Designing a nanobody against a Pseudomonas DUF5629 protein

The starting design is a 113-residue nanobody that meets its target, a DUF5629 domain-containing protein from an unclassified Pseudomonas, with all three CDRs and some framework. All structures and binding effects here are computed, and none is measured.

Target: MTQTLLTTIPTSDMLVIDGLYTFDFRLEDQHLHITTTEGREEKRWNFDLQQLQAATFDEASQSWTLTDGTGEHRLVCMNGATGNNNDEDEADDDA

Starting design: DVQLVESGGGLVQPGGSLRLSCAASESIFSLYDIAWYRQGPGEQRELVAVINTRGRIFYADSVKGRFTISRDNAKNMVYLLMSNLRPEDTAVYYCNRDENYPWGQGTQVTVSS

Predicted starting complex, target first:
């Protein structure tokens, strides 16, 4: 099991979930917690181990499909670099 | 209902620089993340950079160290400063708030000697 969400999420710099970008995600006790805002609305997703293990990867779109209690979701795990507007490194150490 | 308009593209030599602009007709950028994407000839659209409402930034590996995204919420502008351009950066560049929002016409960037 070398290519799974459990092994991919810890090295990801940003996620795209259902088309929305987020830097606020964590994998704790094999549960994935994702939050983001769209306008003034906060949105959250939570996936347990069974749901994470059932995720399927689509090579054509380079995305994962997984399901929770609200339905099916599409997740893209992005590797890259992070930063901020100030051109200083101090603000990014908690990413 | 709010239209995002890309501009600033053009023809440039390898190693050159361009600054792209993403403009909106209303004050929406303080509420939404803004991303730049690009689509090369015969290729799928790919994410290039994202700036969220708090100024957190993501860059794809292919542009890290060469491209800089920034936002000016007072002017309803987001910019992509592209430096050290390469032929593989040739593409139509788009900005958008999320992948579900309608796409604009984009702005063509061509890097050729």
């Amino acid at each position: 099991m070398t290519q799974t969400l459990l092994t991919t999420i810890p090295t990801s710099d940003m996620l795209v979930i259902d088309g929305l970008y987020t830097f606020d995600f964590r994998l704790e006790d094999q549960h994935l917690h994702i939050t983001t805002t769209e306008g003034r609305e906060e949105k959250r997703w939570n996936f347990d181990l069974q749901q994470l293990q059932a995720a399927t990867f689509d090579e054509a779109s380079q995305s994962w499909t997984l399901t929770d209690g609200t339905g099916e979701h599409r997740l893209v795990c992005m590797n890259g670099a992070t930063g901020n507007n100030n051109d200083e490194d101090e603000a990014d150490d908690d990413a | 209902d709010v239209q995002l308009v890309e501009s600033g593209g053009g023809l440039v030599q390898p190693g050159g620089s361009l600054r792209l602009s993403c403009a909106a007709s209303e004050s929406i950028f303080s509420l939404y993340d803004i991303a730049w994407y690009r689509q090369g000839p015969g290729e799928q659209r790919e994410l290039v950079a994202v700036i969220n409402t708090r100024g957190r930034i993501f860059y794809a590996d292919s542009v890290k160290g060469r491209f800089t995204i920034s936002r000016d919420n007072a002017k309803n502008m987001v910019y992509l400063l592209m430096s050290n351009l390469r032929p593989e950066d040739t593409a139509v560049y788009y900005c958008n708030r999320d992948e579900n929002y309608p796409w604009g016409q984009g702005t063509q960037v061509t890097v050729s000697s």

Numbering is sequential along each chain, not an antibody scheme. CDR2 hydrogen bonds to the backbone of target Ala81, Gly83 and Asn85, and its Phe58 lies among target Asp13, Met14, Phe23 and Met78 to Gly80. Binder Asp33, Ala35, Tyr37 and Val50 surround target Tyr21. CDR1 also reaches target Glu38 to Arg40, while CDR3 follows target Asp18 to Leu20. The best design so far is called the reference.

1. Ser30Gly, Asn52Asp and Gly55Phe replace a serine without steady contacts, an asparagine against target Phe23 and a glycine bonded to target Asn85. Predicted affinity falls below the reference. Phe55 touches target Asn86 but lacks the backbone bond, and binder Leu47 leaves target Met78. These losses may outweigh a new salt bridge from binder Arg56 to target Asp24.

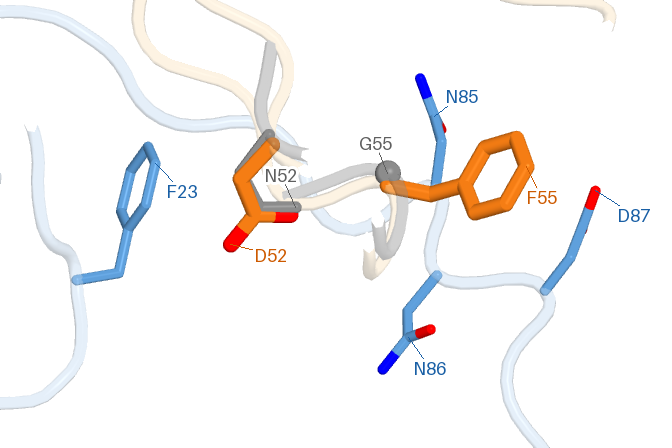
Gly55Phe and Asn52Asp, old side chains gray and new ones orange, with target Phe23, Asn85 and Asn86 in blue. Dashes in these pictures mark polar contacts in a single prediction; the text goes by what most predictions agree on, which may be fewer bonds.

2. Gly55Leu, Phe58Glu and Tyr59Trp change the ring beside target Met14 and the backbone partners of target Asn85 and Ala81. Applied to the reference, they are predicted to strongly disfavor binding. No reliable pose emerges; a carboxylate plausibly suits the largely hydrophobic patch poorly.

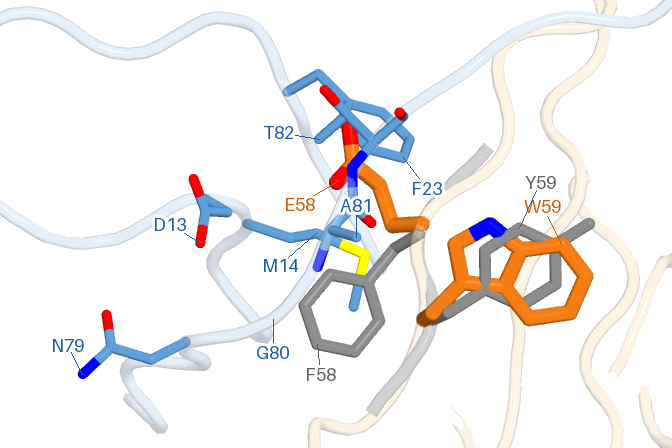
Phe58Glu and Tyr59Trp laid onto the reference pose, near target Met14, Phe23 and Ala81.

3. Ile57Ser, Phe58Thr and Tyr59Gln put polar side chains along the stretch contacting target Gly83, Phe23 and Ala81. Under this variant, interaction is expected to be heavily disfavored. Its placement is uncertain, but lost hydrophobic surface is a reasonable suspect.

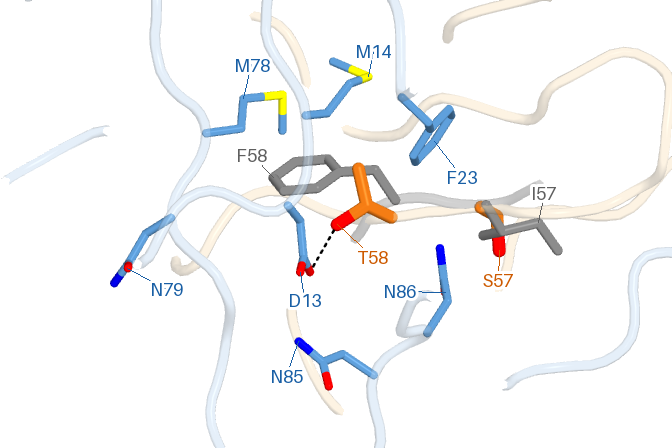
Phe58Thr and Ile57Ser with target Met14, Phe23 and Met78.

4. Asp33Tyr, Phe58Tyr and Asn100Val alter contacts with target Tyr21, the Met14 patch and the Asp18 backbone, respectively. Modelled affinity is greatly diminished. The pose shifts: Tyr33 bonds to the backbone of target Phe23, Tyr58 loses that residue, and the hydrogen bonds to target Asp18 and Asn85 disappear. The added bulk may displace the binder.

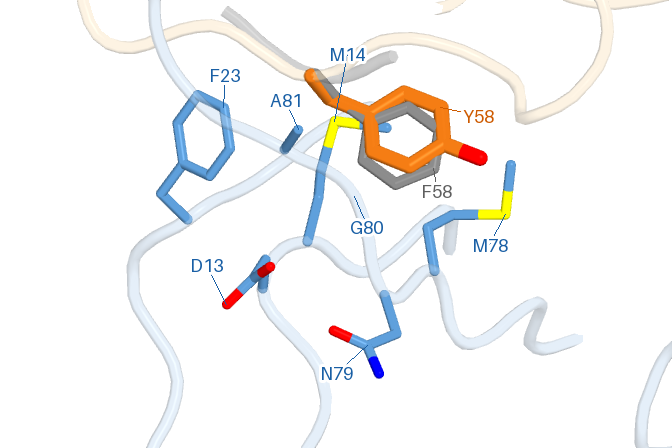
Phe58Tyr with target Met14, Phe23 and Met78.

5. Arg97Lys, Asp98Phe and Glu99Asp rework CDR3, where the old residues respectively graze target Tyr21 and Glu38, rest against target Leu20 and bond to target Gly19. Together they strongly disfavor predicted binding. With no dependable pose, contacts cannot explain why.

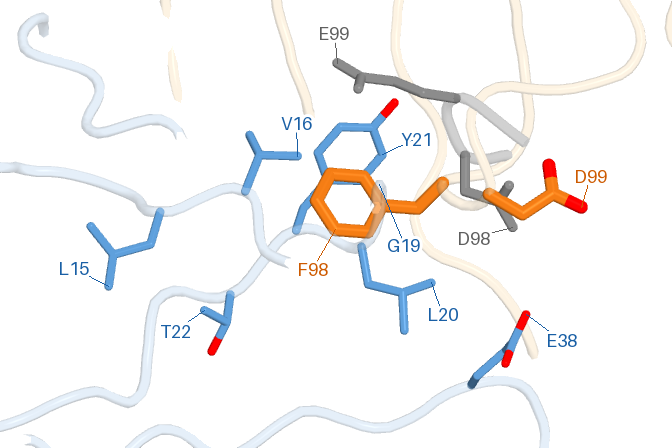
Asp98Phe and Glu99Asp laid onto the reference pose, near target Gly19, Leu20 and Glu38.

6. Arg54Ser, Gly55Phe and Ile57Thr replace an arginine without steady contacts and the backbone partners of target Asn85 and Gly83. Interaction is predicted to be favored, and this becomes the reference. Phe55 keeps its backbone bond this time and touches target Asn86 and Glu88, while Thr57 adds a hydrogen bond to target Gly83. Firmer CDR2 pairing probably outweighs binder Glu99 losing its bond to target Gly19.

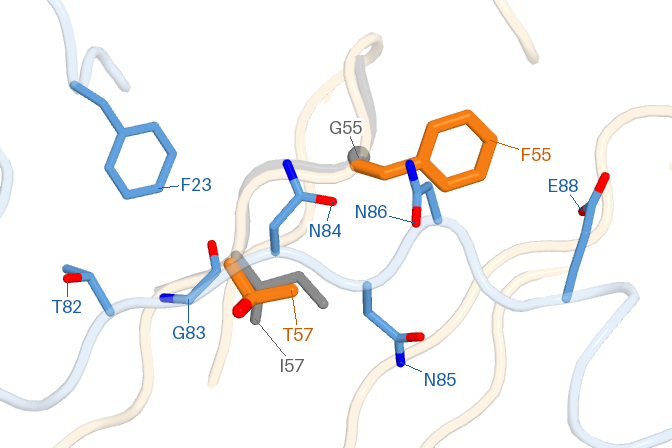
Ile57Thr and Gly55Phe with target Gly83, Asn85, Asn86 and Glu88.

7. Ala35Pro, Arg56Tyr and Glu99Ser change a neighbor of target Tyr21 and residues now salt-bridged to target Asp24 and Arg74. Computed affinity is diminished. Tyr56 touches target Phe23 and Asn84, but both bridges are gone. That may be the cost, though proline could also strain its strand.

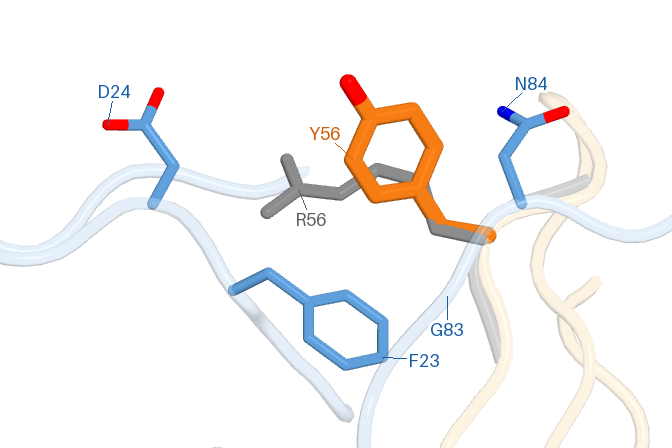
Arg56Tyr with target Phe23, Asp24 and Asn84.

8. Tyr32Asn, Phe55Leu, Phe58Asn and Glu99Arg replace rings touching target Glu38, Asn86 and Phe23, and reverse the charge facing target Arg74. Applied to the reference, they sharply disfavor modelled binding. The pose is unresolved, so lost aromatic packing and charge repulsion are only guesses.

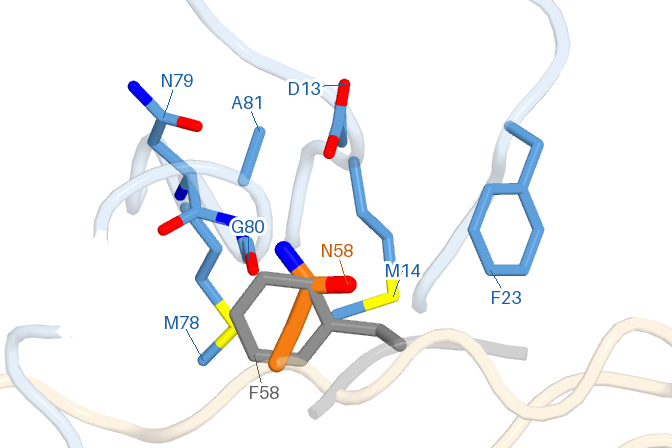
Phe58Asn with target Met14, Phe23 and Met78.

9. Ser54Gly, Phe55Ile, Phe58Ala and Asp98Glu affect contacts with target Asn84 to Asn86, the Met14 patch and Leu20. Interaction is expected to be strongly disfavored. The binder shifts, Ala58 reaches only target Met14 and Phe23, and the bonds to target Gly83 and Asn85 vanish. A methyl group seems too small to keep CDR2 seated.

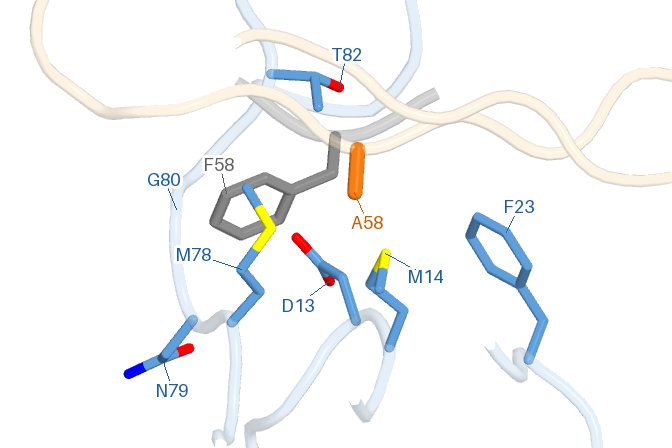
Phe58Ala with target Met14, Phe23 and Met78.

10. Arg56Glu, Phe58Ile and Arg97His replace the partner of target Asp24, the ring beside target Met14 and an arginine grazing target Glu38. Predicted affinity drops steeply. No trustworthy pose results, but glutamate could repel target Asp24, and branched isoleucine may fit poorly where a flat ring sits.

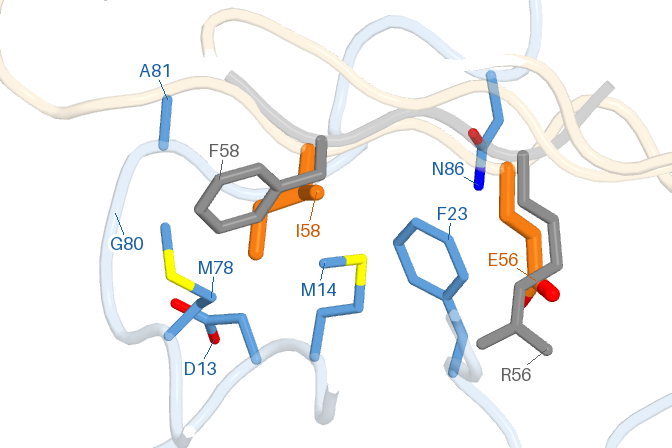
Phe58Ile and Arg56Glu with target Met14, Phe23 and Met78.

11. Phe29Ala, Asp33Asn and Asn52Asp change a residue without steady contacts, one brushing target Tyr21 and Thr36, and one against target Phe23. They are predicted to favor binding and are carried forward. Asn33 hydrogen bonds to target Thr36 and the target Tyr21 backbone, and binder Glu99 regains target Gly19. An amide can donate hydrogen bonds where a carboxylate cannot, which may explain the gain, although Asn33 is not tested alone.

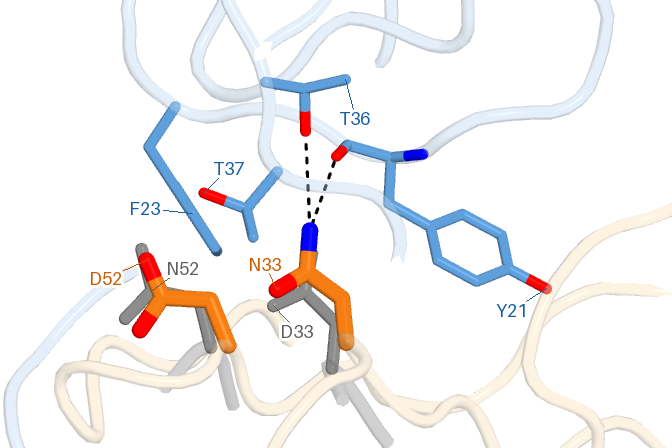
Asp33Asn and Asn52Asp with target Tyr21, Phe23 and Thr36.

12. Ser30Gly, Val50Met, Glu99Ile and Asn100Tyr replace an unengaged serine, a valine against target Met14 and Tyr21, and the partners of target Gly19 and Asp18. Under this variant, modelled interaction is favored, making it the reference. Met50 extends to target Phe23, Ile99 keeps the backbone bond and adds target Tyr21, and Tyr100 lies over target Asp18 and Gly19. Broader nonpolar coverage is the likely benefit.

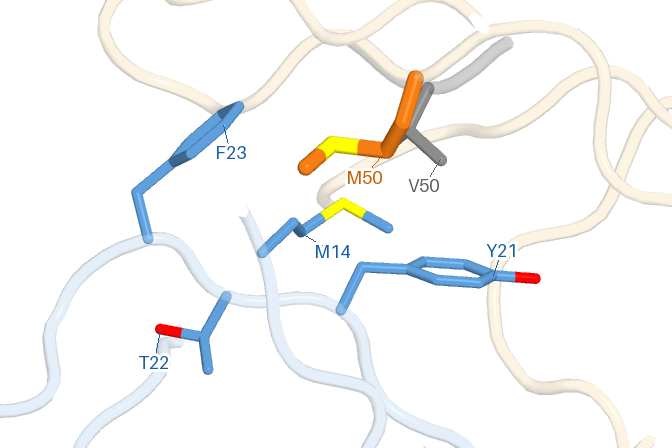
Val50Met with target Met14, Tyr21 and Phe23.

13. Asn33Arg, Arg97Ser, Ile99Asp and Tyr100Trp change the amide bonded to target Tyr21 and Thr36, an arginine now bridging to target Glu38, and the residues covering target Gly19. Computed affinity is far lower. Arg33 keeps those hydrogen bonds, but the bridge is lost, Asp99 and Trp100 move toward target Glu38, and binder Leu31 releases target Gly39. Rearranged CDR3 and CDR1 contacts probably share the blame.

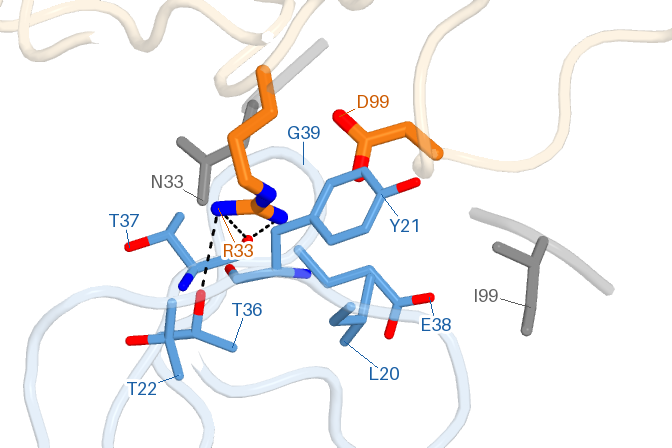
Asn33Arg and Ile99Asp with target Tyr21, Thr36 and Glu38.

14. Tyr32Trp, Arg56Ile, Phe58Met and Tyr59His alter contacts with target Glu38, Asp24, the Met14 patch and Ala81, respectively. Applied to the reference, they disfavor predicted binding. Trp32 and His59 preserve the old contacts and Met58 covers much of the patch, but the salt bridges to target Asp24 and Glu38 disappear. Methionine may partly stand in for the ring, with lost charge pairing adding to the penalty.

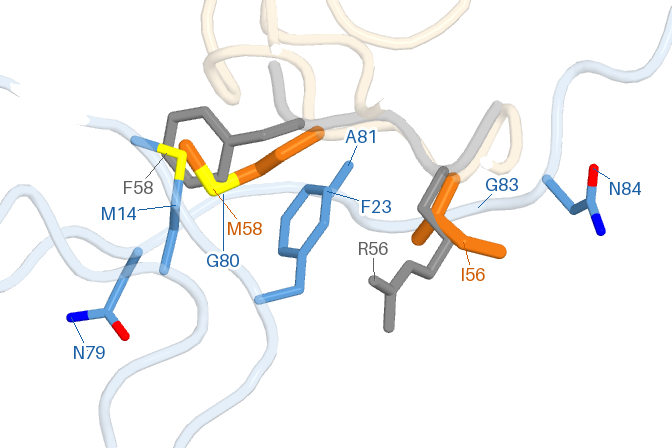
Phe58Met and Arg56Ile with target Met14, Phe23 and Asn84.

15. Asn33Met, Arg97Ala and Tyr100Trp replace the partners of target Thr36, Glu38 and Asp18. Interaction is expected to be heavily disfavored. The pose shifts, Met33 lies along target Tyr21 to Phe23 without hydrogen bonding, Ala97 makes no steady contact, and binder Leu31 loses its bond to target Gly39. Extra packing apparently cannot replace these polar anchors.

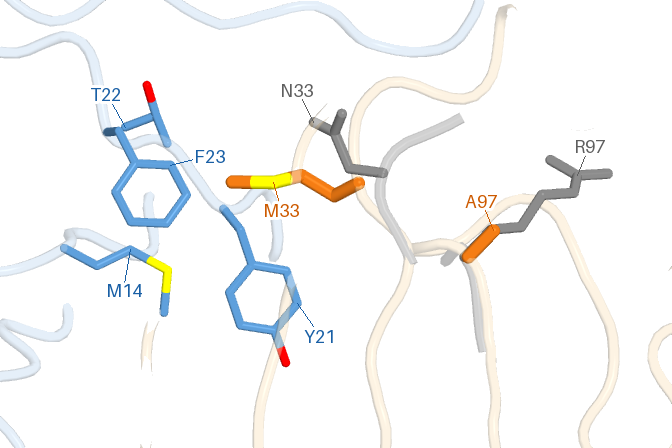
Asn33Met and Arg97Ala near target Tyr21 and Phe23, with the old binder laid onto the new pose.

16. Leu31Met, Asn33Val, Ala35His and Tyr59Phe change the backbone partners of target Gly39 and Ala81 and neighbors of target Tyr21. Predicted affinity is greatly reduced. Phe59 keeps its backbone bond, but Met31 does not, and Val33 only grazes target Tyr21. Lost CDR1 hydrogen bonds are the likely cause, and His35 may add crowding.

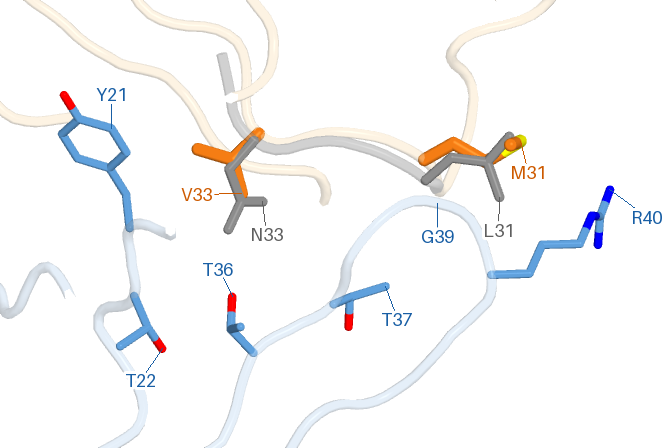
Leu31Met and Asn33Val with target Tyr21, Thr36 and Gly39.

17. Arg56His, Phe58Asn, Asp98Ser and Tyr100His replace residues contacting target Asp24, Phe23, Leu20 and Asp18. Together they strongly disfavor computed binding. The binder cannot be placed reliably, though the result fits a need for hydrophobic bulk at its position 58.

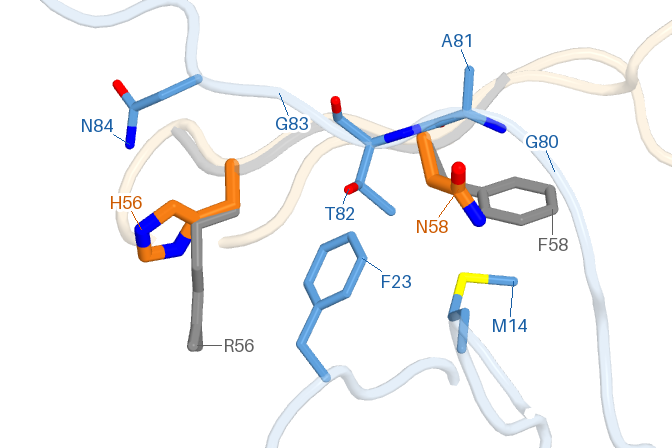
Phe58Asn and Arg56His laid onto the reference pose, near target Met14, Phe23 and Gly80.

18. Met50Tyr, Phe58Asn and Tyr59Leu change the side chains sharing target Met14 and Phe23, plus the backbone partner of target Ala81. Under this variant, interaction is predicted to be much weaker. No convincing pose appears; a ring at binder position 50 seemingly cannot make up for the one removed at 58.

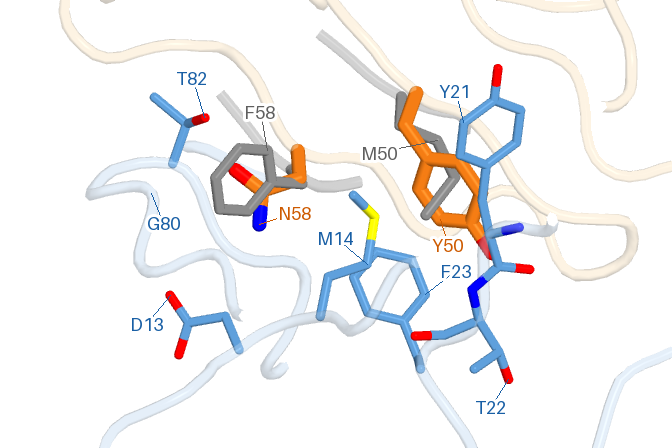
Phe58Asn and Met50Tyr with target Met14, Tyr21 and Phe23.

The best design comes from trial 12 and is predicted to bind far better than the start, with a confidently modelled interface. It carries Phe29Ala, Ser30Gly, Asp33Asn, Val50Met, Asn52Asp, Arg54Ser, Gly55Phe, Ile57Thr, Glu99Ile and Asn100Tyr. That includes every replacement from the unfavorable trial 1, so a losing combination does not rule out its members.

Final design: DVQLVESGGGLVQPGGSLRLSCAASESIAGLYNIAWYRQGPGEQRELVAMIDTSFRTFYADSVKGRFTISRDNAKNMVYLLMSNLRPEDTAVYYCNRDIYYPWGQGTQVTVSS

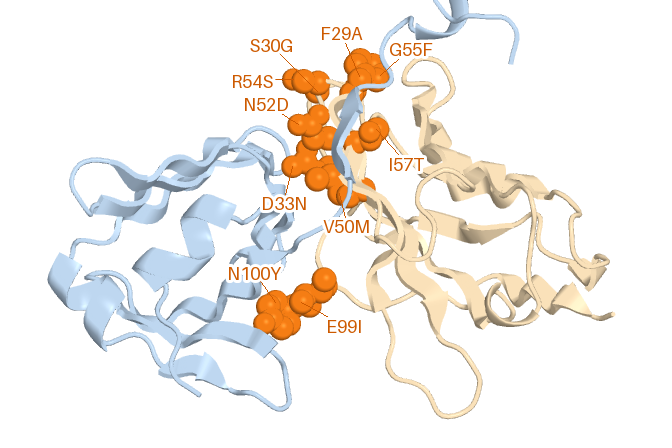
The final complex, with the target pale blue, the binder pale orange and side chains that differ from the start as orange spheres.

Since replacements always come in groups, individual preferences are inferences. The predictions most consistently favor phenylalanine at binder position 58, against target Met14, Phe23 and Met78. Every variant lacking it fares worse, the methionine variant least so. They also favor CDR2 backbone pairing with target Ala81, Gly83 and Asn85, supplemented by the hydroxyl of binder Thr57.

Around target Tyr21, the favored binder offers a small Ala35, hydrogen-bonding Asn33 and Tyr37, and hydrophobic Met50 and Ile99. It keeps backbone bonds to target Gly19 and Gly39, and pairs its Arg56 and Arg97 with target Asp24 and Glu38. On the binder, the predictions argue against small or polar residues at 58, bulky or nonpolar residues at 33, and giving up either arginine.